# An antibody Fv on the surface of WhiB

The binder covers a mixed surface on WhiB, a transcriptional regulator from Streptomyces. Short helices and their connecting loops present a run of acidic residues beside a stretch of aliphatic and aromatic side chains.

Target sequence: MDWRARGLCLTEDPDLFFPIGGFNSGPAAIQTDEAKAVCRHCPVTRQCLAWAVDAGPVEGIWGGTTEGERRALRRRAVRASRATESAA

Starting design: VH: EVQLVESGGGVVQPGGSLRLSCAASGFTFDKYKMSWIRQAPGKGLEWVSGIRPKSTITYYRDSVKGRFTISRDNSRKTLYLQMNSLRAEDTAVYYCARDEKREGEYIPLAYWGQGTTVTVSS VL: DIVMTQTPLSLPVTPGEPASISCRSNQDLSQFGYYSYLEWYLQKPGQSPRLLIYKASNRFSGVPDRFSGSGAGTDFTLRISRVEAEDVGVYYCMQSLRSPYTFGQGTKVDIK

This is the structural model for those sequences.
Amino acid sequence: MDWRARGLCLTEDPDLFFPIGGFNSGPAAIQTDEAKAVCRHCPVTRQCLAWAVDAGPVEGIWGGTTEGERRALRRRAVRASRATESAA
Amino acid sequence: EVQLVESGGGVVQPGGSLRLSCAASGFTFDKYKMSWIRQAPGKGLEWVSGIRPKSTITYYRDSVKGRFTISRDNSRKTLYLQMNSLRAEDTAVYYCARDEKREGEYIPLAYWGQGTTVTVSS
Amino acid sequence: DIVMTQTPLSLPVTPGEPASISCRSNQDLSQFGYYSYLEWYLQKPGQSPRLLIYKASNRFSGVPDRFSGSGAGTDFTLRISRVEAEDVGVYYCMQSLRSPYTFGQGTKVDIK
Repeated sequence: MDWRARGLCLTEDPDLFFPIGGFNSGPAAIQTDEAKAVCRHCPVTRQCLAWAVDAGPVEGIWGGTTEGERRALRRRAVRASRATESAA
Repeated sequence: EVQLVESGGGVVQPGGSLRLSCAASGFTFDKYKMSWIRQAPGKGLEWVSGIRPKSTITYYRDSVKGRFTISRDNSRKTLYLQMNSLRAEDTAVYYCARDEKREGEYIPLAYWGQGTTVTVSS
Repeated sequence: DIVMTQTPLSLPVTPGEPASISCRSNQDLSQFGYYSYLEWYLQKPGQSPRLLIYKASNRFSGVPDRFSGSGAGTDFTLRISRVEAEDVGVYYCMQSLRSPYTFGQGTKVDIK
């Protein structure tokens, strides 16, 4: 909760962080890039991303990432964990 | 002072078209998200469409998507709603509204015009 | 779409008495767990809507302090501490978390 109070997104239109349509479509890509730009300057981007990855599937742009990007992060973590177990 | 004045309403047959305008003054037009909201006679408020300061990013309620097009001309400080394939259920007063952003604060639909009336009647 | 439900839909009032209007959302209106993106509007007879409260509890400029908003998440209340005759009209809640923005059905406040 404390880190949330420092989020730059609190001064923005929350709708910015919910692009409509596929991330490859022109308008959705532009909105996604604008939202990510806010997150790149945010002092709590890492905490926000960590929360969103741990929370499971959530809609929208969190910590400078899309849900698709967060799904990929979770899959890499699972593969790394299984590889470590197999090598042991 | 912020002023929003809608125009372009009228009476039209089902299947017809109208273009609404919202003339803006008293603020830096191109920096604000704008919306159209409508109110059918005796009914509640219904958000119709929105457009971000960059005119390529637009939003629509499902019932108007494909029939209505929101646009803005930042040099003329005017918001538009092109309404095609009009239906009886589109009969309403149409308001334009502006969001507010100030001093680290975002406030949706803070300023409203007086509205323009659209009647779709056979 | 996020559905907003107001109660009551009609609220007869006596001037000088308090009044309350309830608004419920079918989805949590907070993002990042900090603000709830809920607004209250008043539409007086023959007028355009006017903003009263934004982000659940913040009074907009020029709104009398007898108006207050409370609640978070999915349940919200607008309170008028002492109703005045000029407060008659239809009150709407609206969610502004994301498009499409959606309004409650409205609460018509009339003098008894």

Binder residues carry the prefix VH or VL and are numbered sequentially along each chain; residues without a prefix belong to the target. The structures and binding effects described here, however plausible, are computed and have not been measured.

At the outset, VH K33, VH R52 and VH K101 form salt bridges with the acidic run of E12, D13 and D15, while VH I57 and VH Y59 reach I20, I30 and Q31. CDR-L1 lies along the target's N-terminal region, and CDR-L3 meets D15, F18 and E59. Each mutant is made from the running best and compared with it.

## CDR-L1 and the nonpolar face

The first edit is VL Y34G, at a CDR-L1 tyrosine that rests against A5 and L10. The sequence containing it is predicted to bind more loosely, so the starting design stays. Glycine makes no steady contact, and the likely cost is the nonpolar surface that the ring covered.

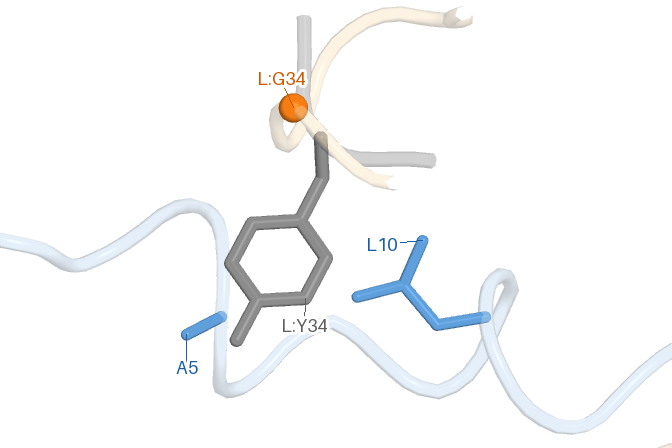
VL Y34G beside A5 and L10, with the old side chain in gray, the new one in orange and target residues in blue. Only one of the repeated predictions is pictured each time, with dashes for its possible hydrogen bonds; the text counts only contacts that most of the models share.

Next door, VL G33F replaces a glycine that only grazes M1 and R4. I'd call it a winner for predicted binding, and it becomes the running best. The new ring settles against C9, P14, F17, F18 and W62, while VL F32 shifts from R4 and C9 toward W51. The gain probably comes from burying a hydrophobic patch that glycine cannot fill.

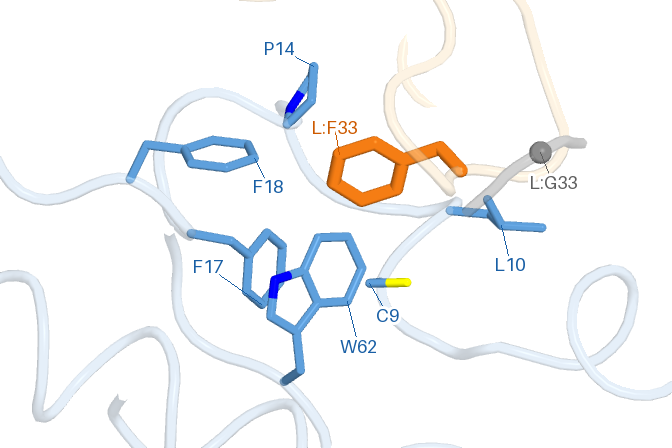
VL G33F with C9, L10, P14, F17, F18 and W62, the old binder overlaid on the new pose.

The next mutant pairs VH E105G, at a CDR-H3 glutamate that brushes T11, with VL Q31F, at a CDR-L1 glutamine just within reach of F18 and W62. Their computed effect on binding is negative, and neither is kept. VH G105 remains peripheral, but VL F31 occupies C9, P14, F17 and F18, and VL F33 gives up C9 and P14 for W51. The rings seem to compete for one site, although this mutant cannot separate the two edits.

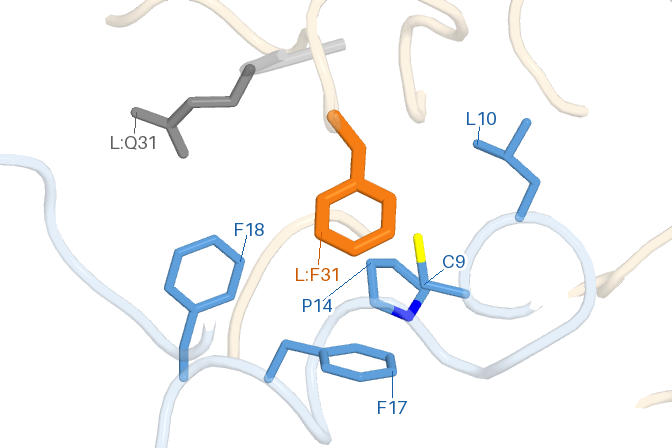
VL Q31F with C9, L10, P14, F17 and F18.

## CDR-L3, CDR-H2 and the region around D15

VH K54R alters a CDR-H2 lysine in faint contact with E34, and VL S96A accompanies it at a CDR-L3 serine that skims P14. Introduced together, they improve the predicted affinity, and both join the running best. VH R54 has no steady partner and VL A96 still only skims P14. Nearby, however, VL L97 gains a backbone-to-backbone hydrogen bond with D15 and a contact with F18, and VL F33 reaches L10. The benefit may be indirect, through the seating of the loops, and neither edit can be credited alone.

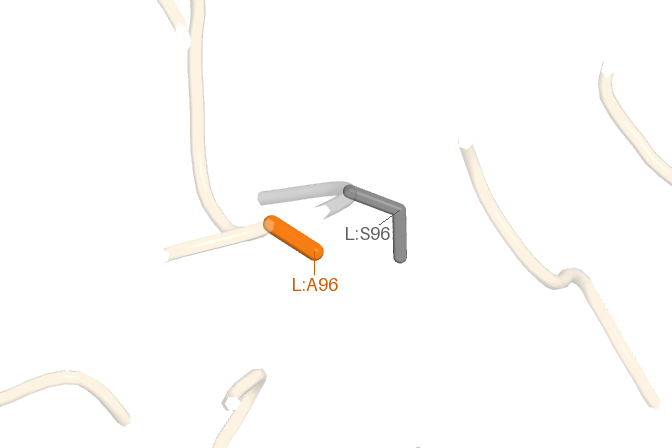
VL S96A, with no target residue close enough to be drawn.

VL Y37W enlarges a ring that leans on P14. It comes with VL S99T, at a serine that hydrogen-bonds to D15 through both backbone and side chain. The sequence containing them is predicted to bind about as tightly as the running best, which stays. Tryptophan still meets P14, and threonine keeps the bonds to D15 while adding some packing. Each appears to do its predecessor's job.

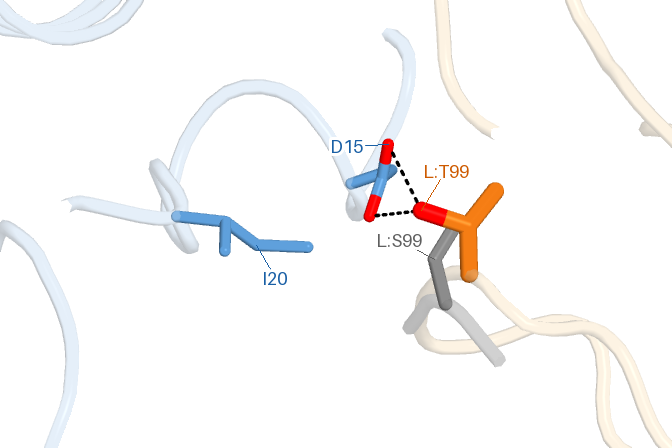
VL S99T with D15 and I20.

VL S99D puts a carboxylate in place of the same D15-bonded hydroxyl. I'd call this edit a loser for modelled binding, and it is dropped. The backbone bond survives, but the side-chain bond goes, along with the salt bridge from VH K33 to D15 and the hold of VL L97 on D15 and F18. Losing a hydrogen-bond donor and placing like charges together probably both disturb this network.

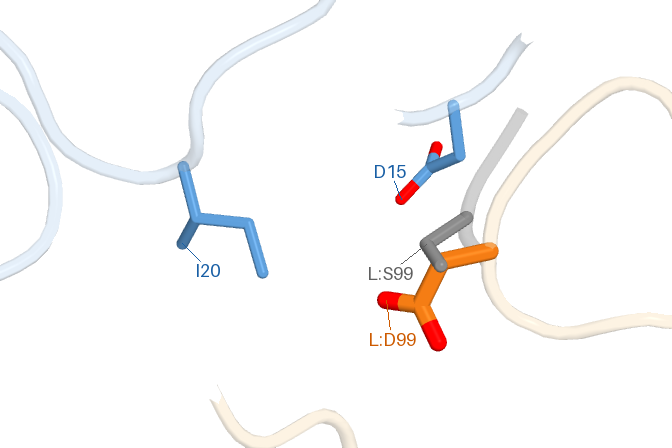
VL S99D with D15 and I20.

## Aromatic side chains around the interface

VL F32L changes a CDR-L1 ring that now lies across W51, A52, V58 and W62. Its predicted effect on binding is neutral, and phenylalanine stays. Leucine misses V58 but still covers W51, A52 and W62, which suggests that this site needs hydrophobic bulk more than aromaticity.

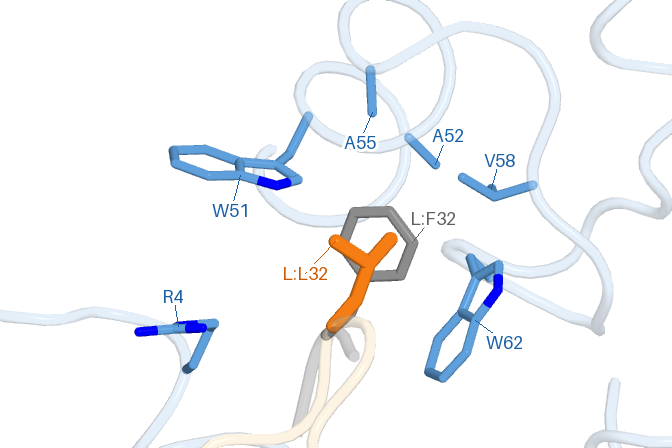
VL F32L with R4, W51, A52, A55, V58 and W62.

VH Y59H replaces a CDR-H2 tyrosine that touches I20 and hydrogen-bonds to Q31, while VL S99K replaces the serine bonded to D15. Introduced as a pair, they compromise the computed affinity and are discarded. Histidine makes only glancing contact with D15 and Q31. Lysine forms a salt bridge with D13, but VH R52 loses its bridge to D13 and VH K33 its bridge to D15. The new charge seems to displace existing partners, though either edit could account for the decline.

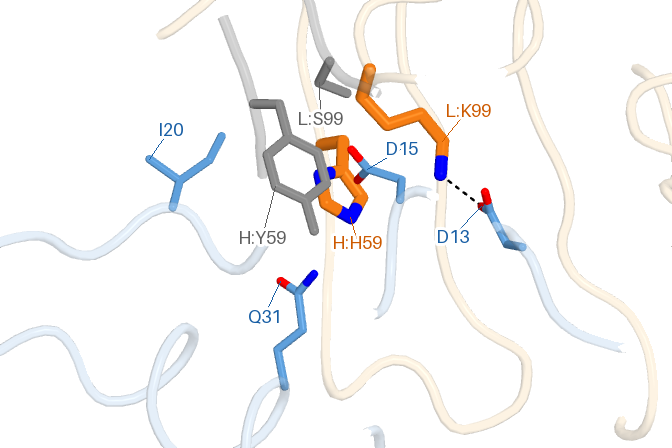
VL S99K and VH Y59H with D13, D15, I20 and Q31.

VL Y34R revisits the CDR-L1 tyrosine, which in the running best spreads over D2, R4, A5 and L10. The sequence containing it is expected to bind more loosely and is set aside. Arginine forms a salt bridge with D2 and retains A5 and L10, but loses R4. Taken with the glycine mutant, this suggests that a broad ring suits the spot, and that an ion pair near the terminus is a poor substitute.

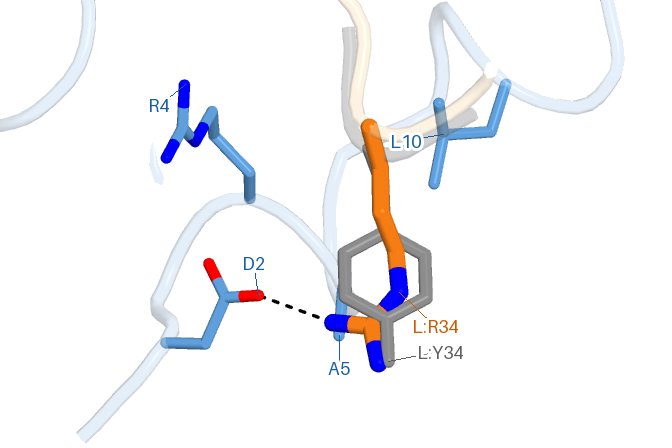
VL Y34R with D2, R4, A5 and L10.

## The CDR-H2 rim

VH T56G removes a threonine side chain that has only a marginal contact with P27. I'd call it a winner for predicted binding, and it enters the running best. Glycine has no steady contact, and the rest of the interface is essentially unchanged, so the contacts do not explain the result. Greater backbone freedom in the loop is one possibility.

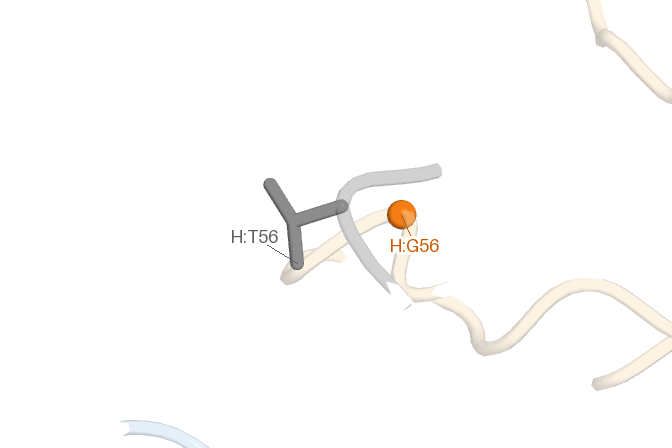
VH T56G, with no target residue near enough to be shown.

## The light chain from L10 to F18

VL F33T replaces the ring seated on C9, L10, P14, F17 and W62, and VL S99D again replaces the serine at D15. Their combined effect on predicted binding is strongly negative, and both are rejected. The complex cannot be modelled with confidence, so no new contacts can be described. VL S99D is already unfavorable alone, and shrinking the hydrophobic anchor plausibly compounds the damage.

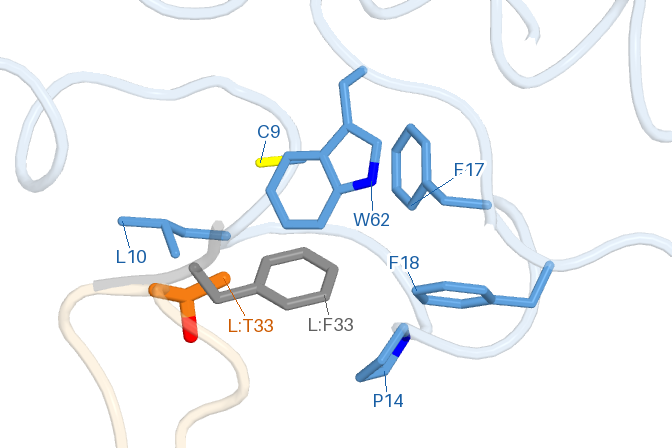
VL F33T with C9, L10, P14, F17, F18 and W62.

VL Q31F is now made alone, at a glutamine that rests on W62. Introduced into the binder, it lowers the predicted affinity and is not kept. The ring again takes C9, P14, F17 and F18, while VL F33 moves toward W51 and VL F32 loses W51, A52 and A55. This edit is thus unfavorable without VH E105G, probably because an extra ring pushes well-placed neighbors out of position.

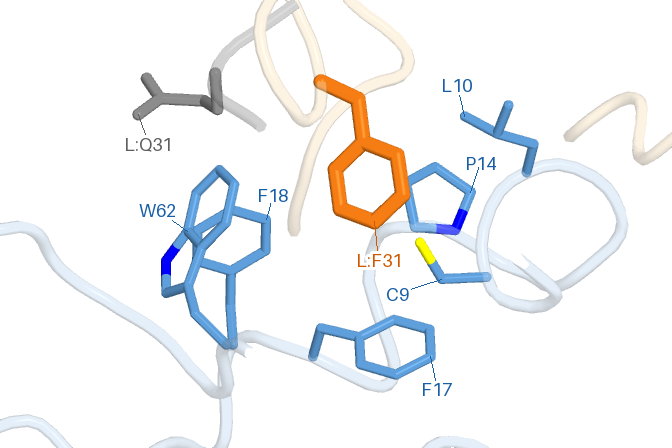
VL Q31F with C9, L10, P14, F17, F18 and W62.

VL Y35Q changes a CDR-L1 tyrosine that lies against L10. The sequence containing it is predicted to bind more loosely, so tyrosine remains. Glutamine finds no steady partner, and VL Q31 also slips off W62. A flexible polar side chain is presumably a poorer cover for leucine than a flat ring.

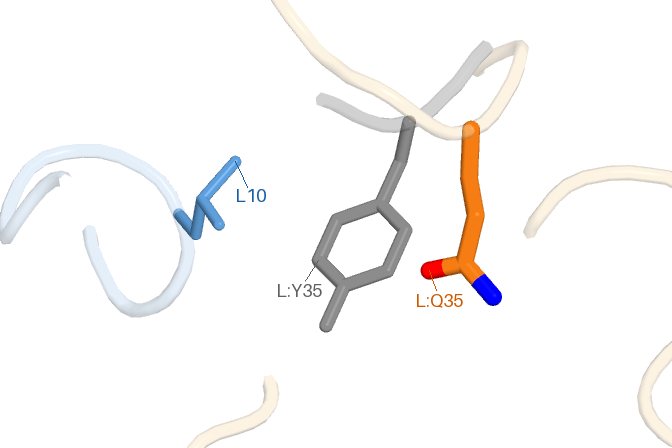
VL Y35Q with L10.

VL S99R offers arginine in place of the serine hydrogen-bonded to D15. I'd call it a loser for computed binding, and serine stays. Arginine does form a salt bridge with D15 and reaches I20, but VH K33 loses D15 and VH Y59 loses I20. Aspartate, lysine and arginine here all coincide with loss of the VH K33 bridge to D15, whereas threonine preserves it. The position therefore seems to want a small, neutral hydroxyl.

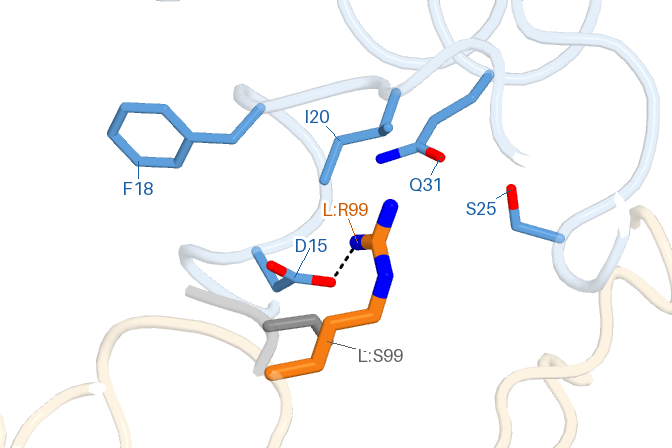
VL S99R with D15, F18, I20, S25 and Q31.

## The W51 helix, the acidic loop and the P14 patch

VL F32M exchanges the ring covering W51, A52, A55, V58 and W62 for a flexible thioether chain. The modelled effect on binding is neutral, and the running best is unchanged. Methionine keeps W51, A52 and W62 and trades the other contacts for W3. As with leucine, a sizeable nonpolar side chain appears to be enough.

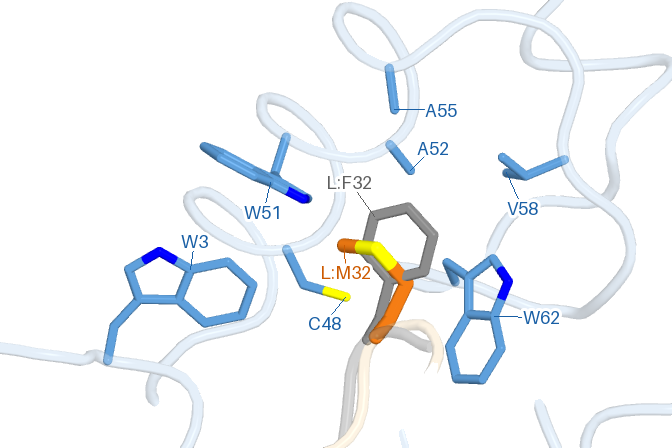
VL F32M with W3, C48, W51, A52, A55, V58 and W62.

VH Y106T shortens a CDR-H3 tyrosine that lies along E12 and D13. Introduced into the binder, it weakens the predicted affinity and is dropped. Threonine reaches only E12, the salt bridge from VH K101 to E12 disappears, and VH I57 leaves P27. A new bridge from VH R52 to E34 does not make up the difference. The ring probably both covers the acidic loop and steadies the ion pair beside it.

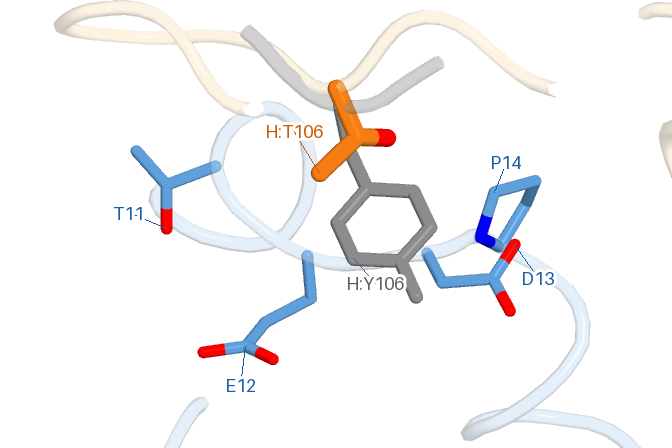
VH Y106T with T11, E12, D13 and P14.

VL F33G restores the original glycine in place of the ring on C9, L10, P14, F17 and W62. The sequence containing it is predicted to bind more loosely, so phenylalanine is retained. Glycine makes no steady contact, and VL F32 loses A52 and A55. This reversal supports the inference that the ring both fills the patch and helps position its neighbor.

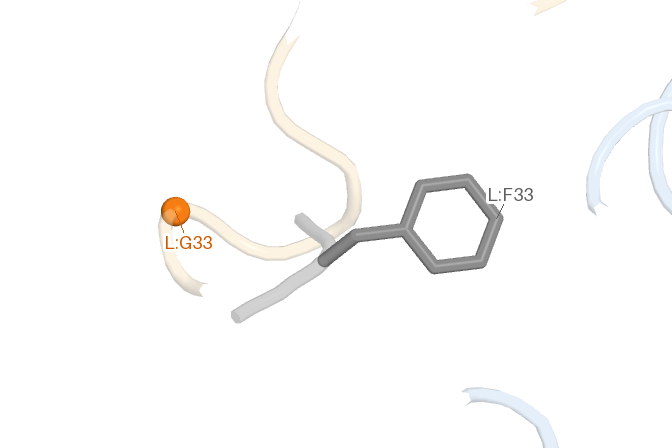
VL F33G, the old binder overlaid on the new pose, with no target residue close enough to be drawn.

## The assembled interface

The best design overall carries VL G33F, VL S96A, VH K54R and VH T56G. It is predicted to bind far better than the starting design, and its interface is modelled with confidence.

Final design: VH: EVQLVESGGGVVQPGGSLRLSCAASGFTFDKYKMSWIRQAPGKGLEWVSGIRPRSGITYYRDSVKGRFTISRDNSRKTLYLQMNSLRAEDTAVYYCARDEKREGEYIPLAYWGQGTTVTVSS VL: DIVMTQTPLSLPVTPGEPASISCRSNQDLSQFFYYSYLEWYLQKPGQSPRLLIYKASNRFSGVPDRFSGSGAGTDFTLRISRVEAEDVGVYYCMQALRSPYTFGQGTKVDIK

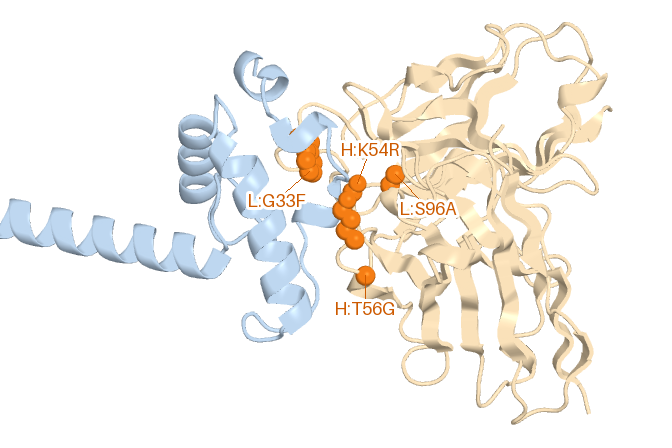
The whole final complex, with the target in pale blue, the binder in pale orange and side chains that differ from the start as orange spheres.

On the nonpolar face, the predictions favor a well-seated ring at VL 33, covering C9, L10, P14, F17 and W62. Beside it, VL 32 accepts phenylalanine, leucine or methionine against W51, A52 and W62. Tyrosines at VL 34 and VL 35 are preferred for covering L10 and its surroundings.

On the acidic run, they favor keeping the salt bridges of VH K33, VH R52 and VH K101, with tyrosine at VH 106 and a small hydroxyl side chain at VL 99. At the margins, they favor glycine at VH 56 and the pairing of VH R54 with VL A96, for reasons that remain uncertain.

The changes to avoid are a competing ring at VL 31, a charge of either sign at VL 99, and small or polar replacements for the rings at VL 33, VL 34, VL 35 and VH 106. In these models, a new contact is of little value when it displaces one the binder already makes.